Redesigning a minibinder against a DUF6314 domain-containing protein from Magnetovibrio

The binder covers a surface of the target made of beta strands and their connecting loops. One part is largely hydrophobic, and beside it lies a more polar region of arginine, lysine and tyrosine side chains. The structures and verdicts that follow all come from computation, not from experiment.

Target: MGRSTQGAPLNVEDLYGFLEGTWQFERKVHDTLLGQEGDCIGVAQFYANGNTLNYEEEGELTMGEIVVSTERKYLYKFIAPSMAEVRFSDGRFFHVLDLTKGMVRVEHQCGDDTYHGVYRVVEPRMWLSVWRIIGPRKSQVITTRYLRVTAN

Starting binder: MLELSEKEMYALLNMAYQDKQISPELESEPYIEYDEDGNPVEVIAVTAAVIDEDEPKVVTLFIRKKR

The predicted pose of the binder on its target:
């Protein structure tokens, strides 16, 4: 009996096939600069378009007694079956995603804000991301859990 | 009463637009909208500037109170 141990993520060789489809997500945001916490629950979809998966998410963010609807879009442009360039919706480069080892650390610089990300595949239908964003006016830790929606 | 401090507003925008640089520009007075069941919901509309390298954009968020 092997449990998928805390340090043994699941390798992904077909990243396009792994991501394509619909995912539920739960996201916790800890704003360490302003001392606020937010929770976001929603649905994310990876739509196939040739060598690109169009990522679109919609969620409901709650901070204390406050609620707002959110949306976010990315382009996942595949340069190999196991490797995608993740880009913002306007095409600017964000980072590379390679989950052949089930986990990857990525970085991005946006102005004075530094982004450190970790992706981890836990199960065939579950993956996680953790982002730390550090800048003069922003300091956040963002944890997102994605669970594949069973289509039938 | 639906009210947000300046700190709460920045925190909310940073959480909603975590991959963008964003600042609030205009905040409406609270007003009433009605949900699908006909119940009144207090709303504040916030117009914010998305500050990116390409072109500035303006977004509007509709902030409501959790029930």

The 67-residue binder lays its first helix across target Val29, Leu61 and Met63. The following loop reaches target Arg72, Tyr74 and Lys138, while the binder's third strand runs alongside target residues 65 to 68. Each round alters the template, meaning the best design so far, and all changes are in the binder.

1. The changes under evaluation are N14L, M15Q and D19S, and the result is predicted to bind far more loosely than the template. The variant cannot be placed reliably. In the template, binder Asn14 hydrogen-bonds to the backbone of target Arg137, Met15 rests against target Val29, Leu61 and Met63, and Asp19 hydrogen-bonds to target Tyr74. Disturbing any of these could be responsible.

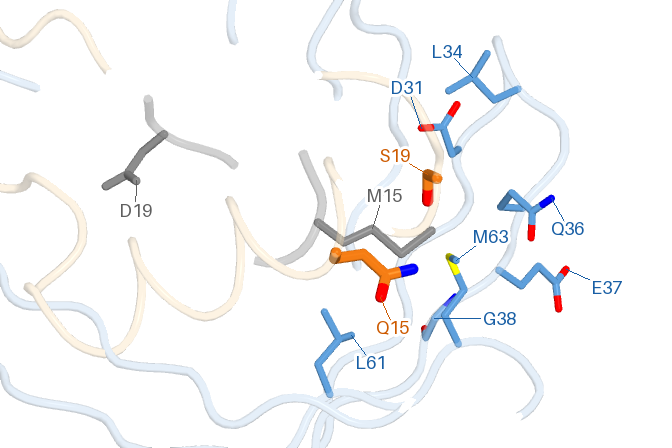
M15Q and D19S overlaid on the template pose near target Gln36, Leu61 and Met63, with old side chains gray, new ones orange and target residues blue. Dashes in these pictures mark polar contacts in a single prediction; the discussion ignores those that don't recur across predictions.

2. Applied to the third strand, R64V is predicted to be highly detrimental, leaving no dependable binding mode. Binder Arg64 lies against target Val67, shares a backbone hydrogen bond with it and forms a salt bridge with target Glu60. Valine lacks arginine's reach and charge, though which loss matters is unclear.

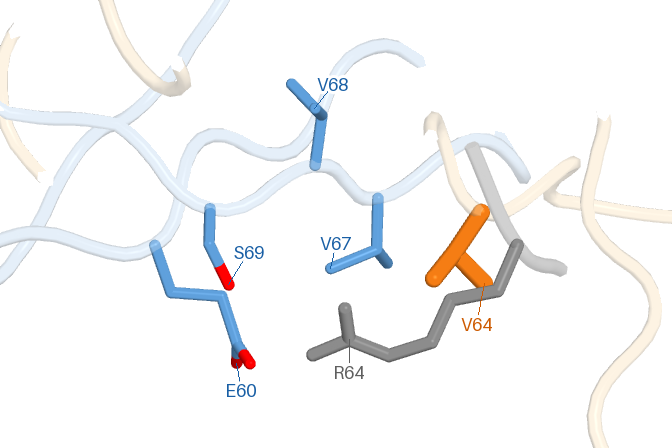
R64V overlaid near target Glu60 and Val67.

3. Following A11T, A16H and K66M, the binder is expected to hold less tightly. Binder Thr11 exchanges alanine's contact with target Leu34 for one with Asp31, His16 meets target Thr70, and Met66 adds target Thr62. Meanwhile, binder Leu12 loses target Leu61, so the larger helix residues may be unseating their neighbors.

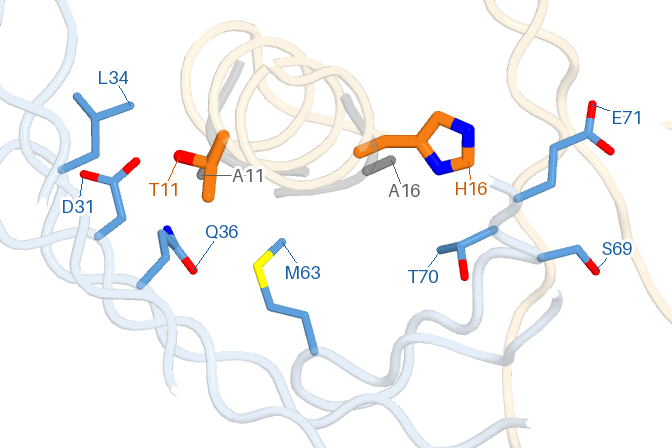
A11T and A16H near target Asp31, Gln36 and Thr70.

4. This round tests A11Y, A16W and K66Y, which give a much looser predicted binder. Its position on the target is uncertain. Binder Ala11 sits against target Leu34 and Gln36, Ala16 grazes target Thr70, and Lys66 adjoins target Glu65. Aromatic rings may be too bulky at one or more of these sites.

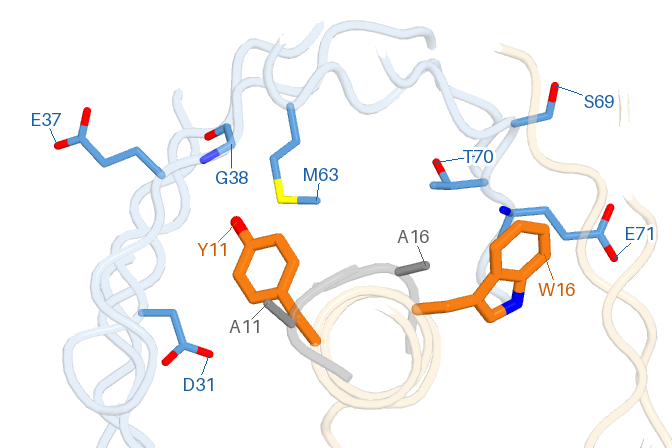
A11Y and A16W near target Asp31, Met63 and Thr70.

5. Together, Y17H, F62E and K65R are predicted to harm binding severely, and no credible complex emerges. The original residues only brush the target: Tyr17 at target Lys138, and Phe62 and Lys65 around target Val67. Such slight contacts do not explain the loss.

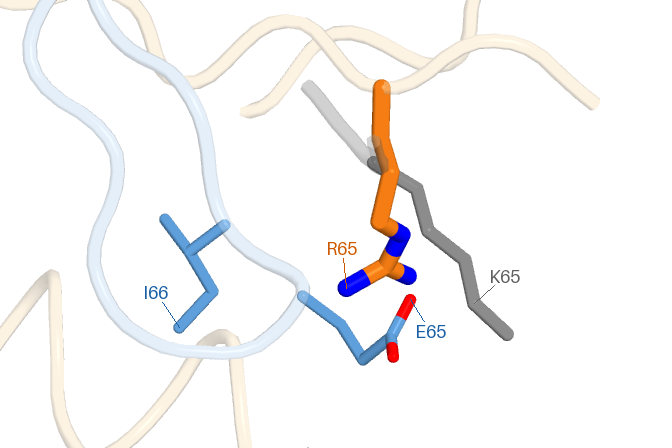
K65R overlaid near target Glu65 and Ile66.

6. After E8D, D19K and F62K, the modelled binder holds much less tightly and has no settled placement. The helix side chain touching target Met63 is shortened, and the strand gains a charge. Binder Lys19 also replaces the partner of target Tyr74 with a positive group, which may be unwelcome near target Arg72 and Arg92.

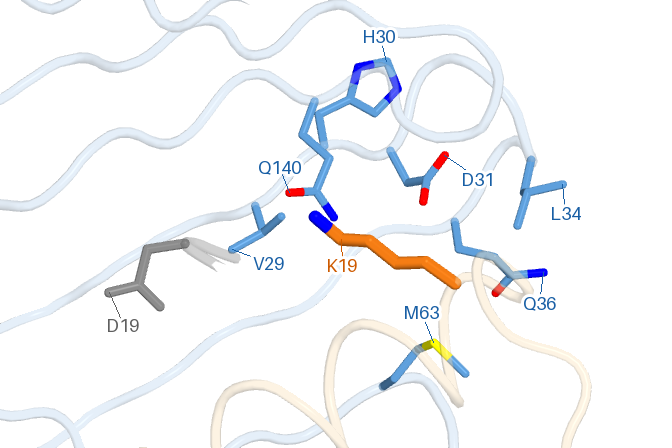
D19K overlaid, with target Val29, Asp31 and Gln140 among the residues drawn.

7. Next come Y10F, M15R and D19L, yielding a far looser predicted binder that cannot be positioned with confidence. Binder Tyr10 merely skims target Leu34. The likelier causes are the charge that Arg15 brings to methionine's largely nonpolar site, and the inability of Leu19's side chain to hydrogen-bond with target Tyr74.

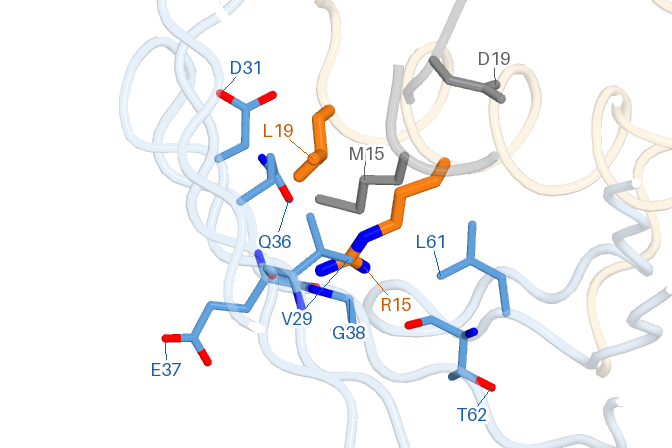
M15R and D19L overlaid near target Val29, Gln36 and Leu61.

8. The loop change E25D is predicted to be beneficial, and the variant becomes the template. Neither side chain steadily touches the target, so the effect is presumably indirect. Binder Tyr17 gains a backbone hydrogen bond to target Lys138, Pro24 meets target Arg137, and Glu53 pairs with target Arg92. Binder Arg64 loses its salt bridge, which suggests that this ion pair alone does not explain round 2.

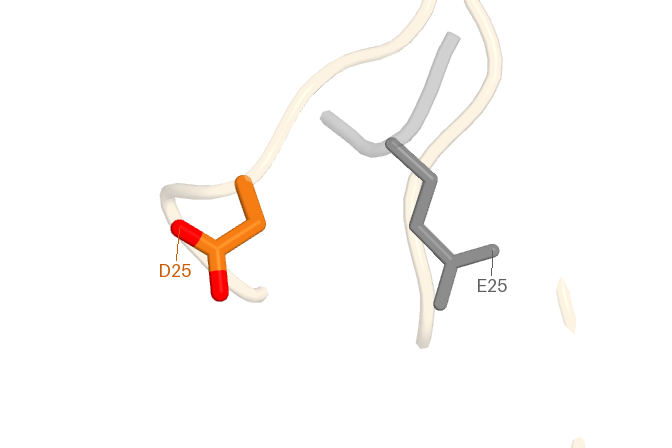
E25D shown on the new pose, with no target residue close enough to draw.

9. Following A11G, I63E and K66G, computed binding is far weaker, without a trustworthy pose. Binder Ile63 covers target Ile66 and Val68, a hydrophobic pair ill suited to glutamate. The glycines may also loosen the helix at target Gln36 and the strand at target Glu65.

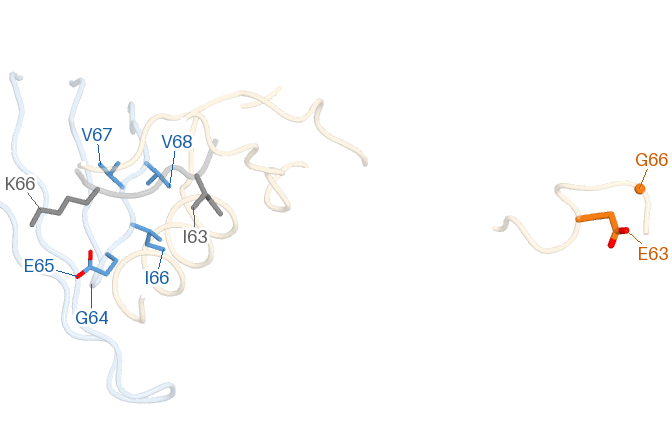
K66G and I63E overlaid beside target Glu65, Ile66 and Val68.

10. Here the changes are K7Y, L12M and L61I, and predicted binding is about as tight as the template's. Binder Tyr7 adds a hydrogen bond to the backbone of target Leu34, Met12 spreads to target Leu61, Val67 and Val68, and Ile61 retains target Val68. The loss of binder Glu53's salt bridge may offset these gains. The template is kept.

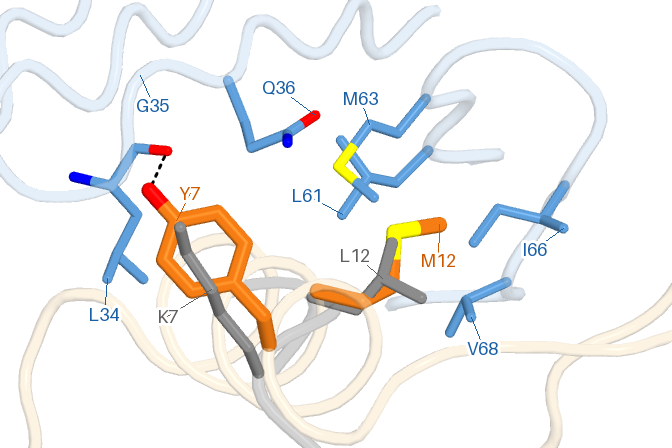
L12M and K7Y near target Leu34, Met63 and Ile66.

11. In combination, L12V, Q18D and F62A are predicted to benefit binding, and all are carried forward. Binder Asp18 turns glutamine's hydrogen bond with target Arg72 into a salt bridge. Val12 keeps target Met63 and Ile66 and adds Val68, while Ala62 stays peripheral. Charge pairing and a snugger helix are both plausible, but no single change can be credited.

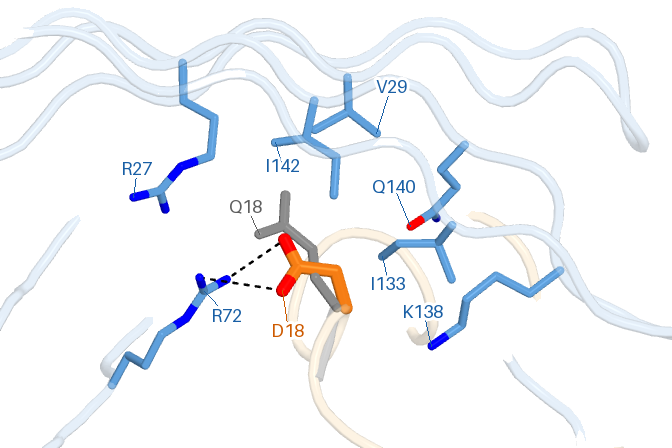
Q18D among target Arg72, Lys138 and Ile142.

12. With V12L, N14Q and I51L, the binder is expected to hold far less tightly, and its placement becomes unreliable. Leucine at position 12 was accommodated earlier, and binder Ile51 has no lasting target contact. Suspicion therefore falls on binder Asn14, which lies against target Lys138.

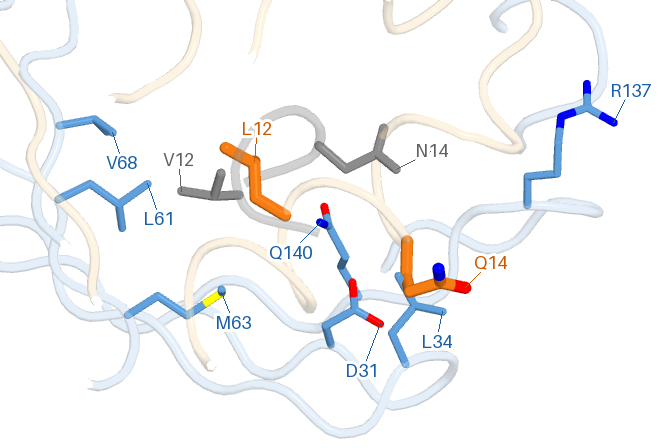
V12L and N14Q overlaid near target Met63, Val68 and Gln140.

13. Now D19W, L61V and K66G are evaluated, producing a much looser predicted binder. Binder Trp19 keeps target Phe88 and reaches Arg72 and Tyr115, but gives up the hydrogen bond to Tyr74. Val61 still meets target Val68, and Gly66 retains only its backbone bond to target Glu65. Binder Val12 and Glu53 also lose contacts, hinting at a shifted fit.

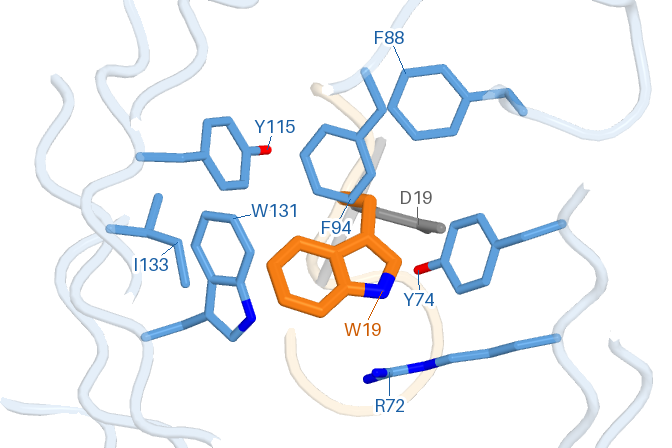
D19W among target Arg72, Tyr74, Phe88 and Tyr115.

14. On its own, N14Q is predicted to be strongly detrimental, with no convincing pose, and so could account for round 12. Binder Asn14 touches target Lys138 while its backbone hydrogen-bonds to target Gln140. Glutamine offers the same amide on a longer chain, suggesting that this site is sensitive to length and shape.

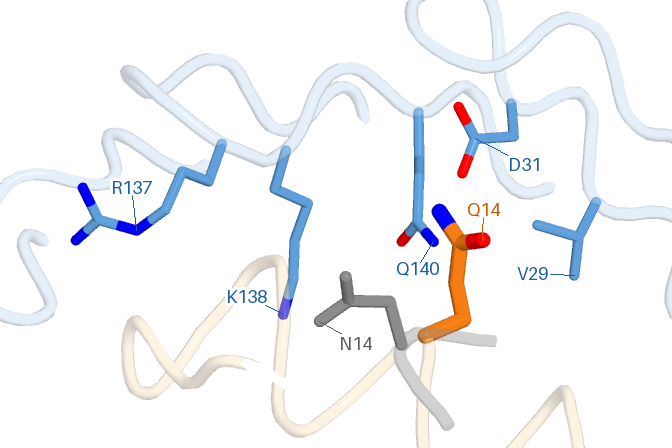
N14Q overlaid near target Arg137, Lys138 and Gln140.

15. After E8Q, the binder is expected to hold about as tightly as the template, which stays. Binder Glu8 leans on target Met63, whereas glutamine only grazes it. Neither the charge nor close contact appears essential here.

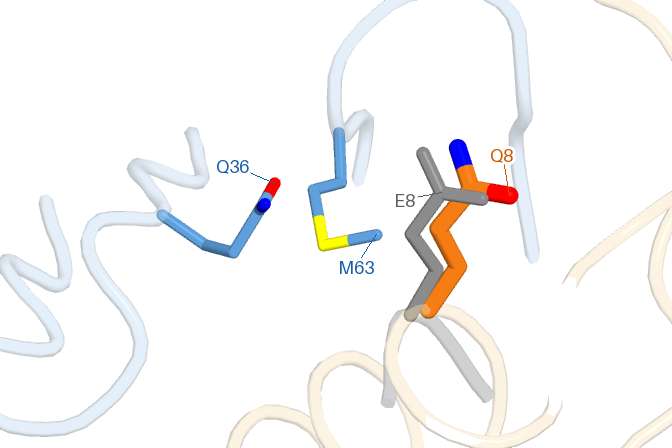
E8Q near target Gln36 and Met63.

16. The change L2I gives a binder predicted to be about as tight as the template, and is not adopted. Both hydrophobic side chains just brush target Ile66. Binder Lys7 gains target Leu34 while Ala11 loses target Gln36 and Met63, with little net effect.

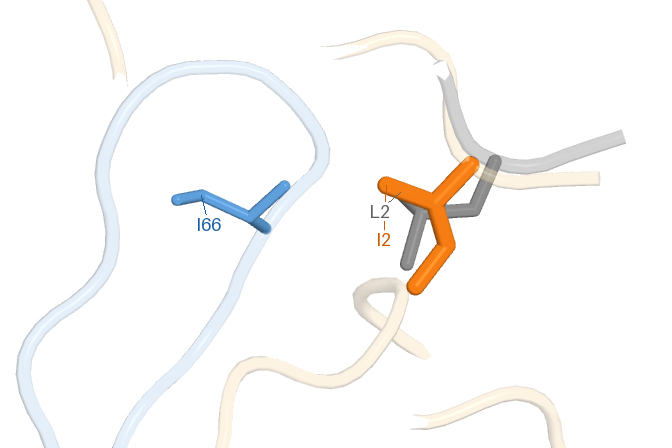
L2I beside target Ile66.

17. Introducing L4A, N14K and Q21M is predicted to be very detrimental, and the complex is left ill defined. Alanine trims the side chain covering target Ile66, and methionine replaces the glutamine touching target Cys110. Binder Lys14 is long and brings a positive charge next to target Lys138, a plausible cause given round 14.

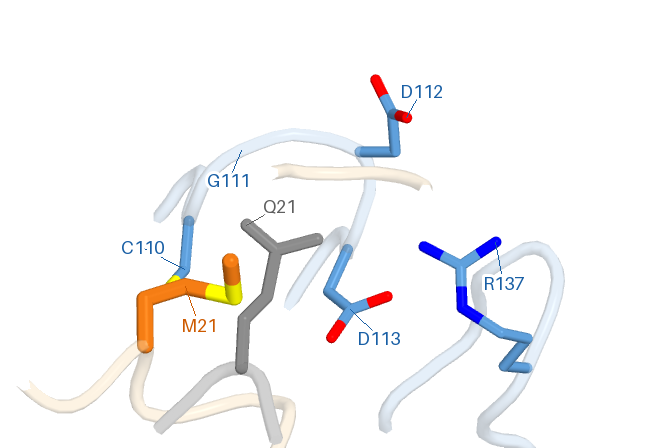
Q21M overlaid near target Cys110 and Arg137.

18. Following L2R, D18N and I63L, modelled binding is about unchanged, and the template stands. Binder Arg2 makes no steady contact, and Leu63 preserves those with target Ile66 and Val68. Asn18 trades the salt bridge for hydrogen bonds to target Arg72 and Gln140, so a charge here seems optional.

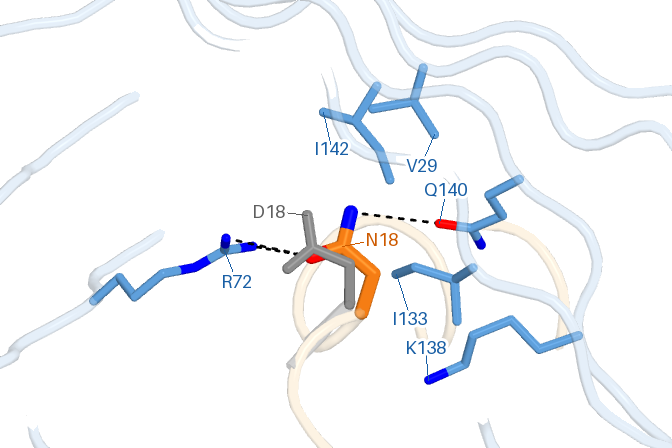
D18N among target Arg72, Gln140 and Ile142.

The best design is the template from round 11, carrying L12V, Q18D, E25D and F62A. It is predicted to bind far better than the starting design, with a confidently modelled interface.

Final binder: MLELSEKEMYAVLNMAYDDKQISPDLESEPYIEYDEDGNPVEVIAVTAAVIDEDEPKVVTLAIRKKR

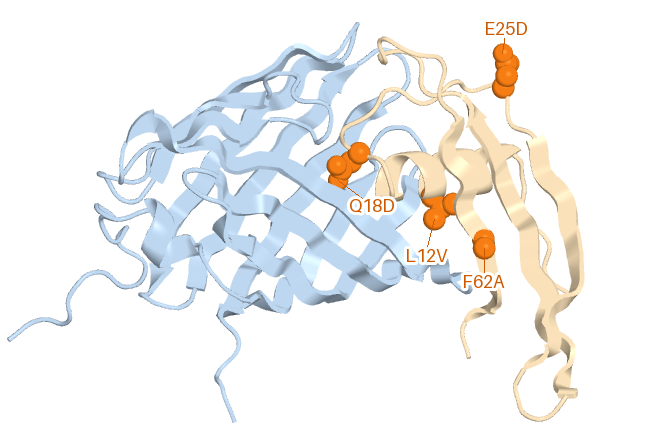
The final complex, with the target pale blue, the binder pale orange and side chains that differ from the start as orange spheres.

The predictions favor nonpolar side chains over the target's hydrophobic patch: Met15 against target Val29 and Met63, and aliphatic residues at binder positions 12, 61 and 63 around target Ile66 and Val68. Binder Arg64 and Lys66 secure the strand through backbone bonds to target Val67 and Glu65. In the polar region, the predictions favor Asn14 at target Lys138, aspartate or asparagine at position 18 facing target Arg72, and Asp19 at target Tyr74. Away from the contacts, they prefer Asp25.

The clearest changes to avoid are N14Q and R64V, each heavily penalized alone. Combined changes also argue, less directly, against replacing binder Met15 or Asp19, enlarging Ala11 or Ala16, putting a charge at position 63, or introducing glycine at position 66.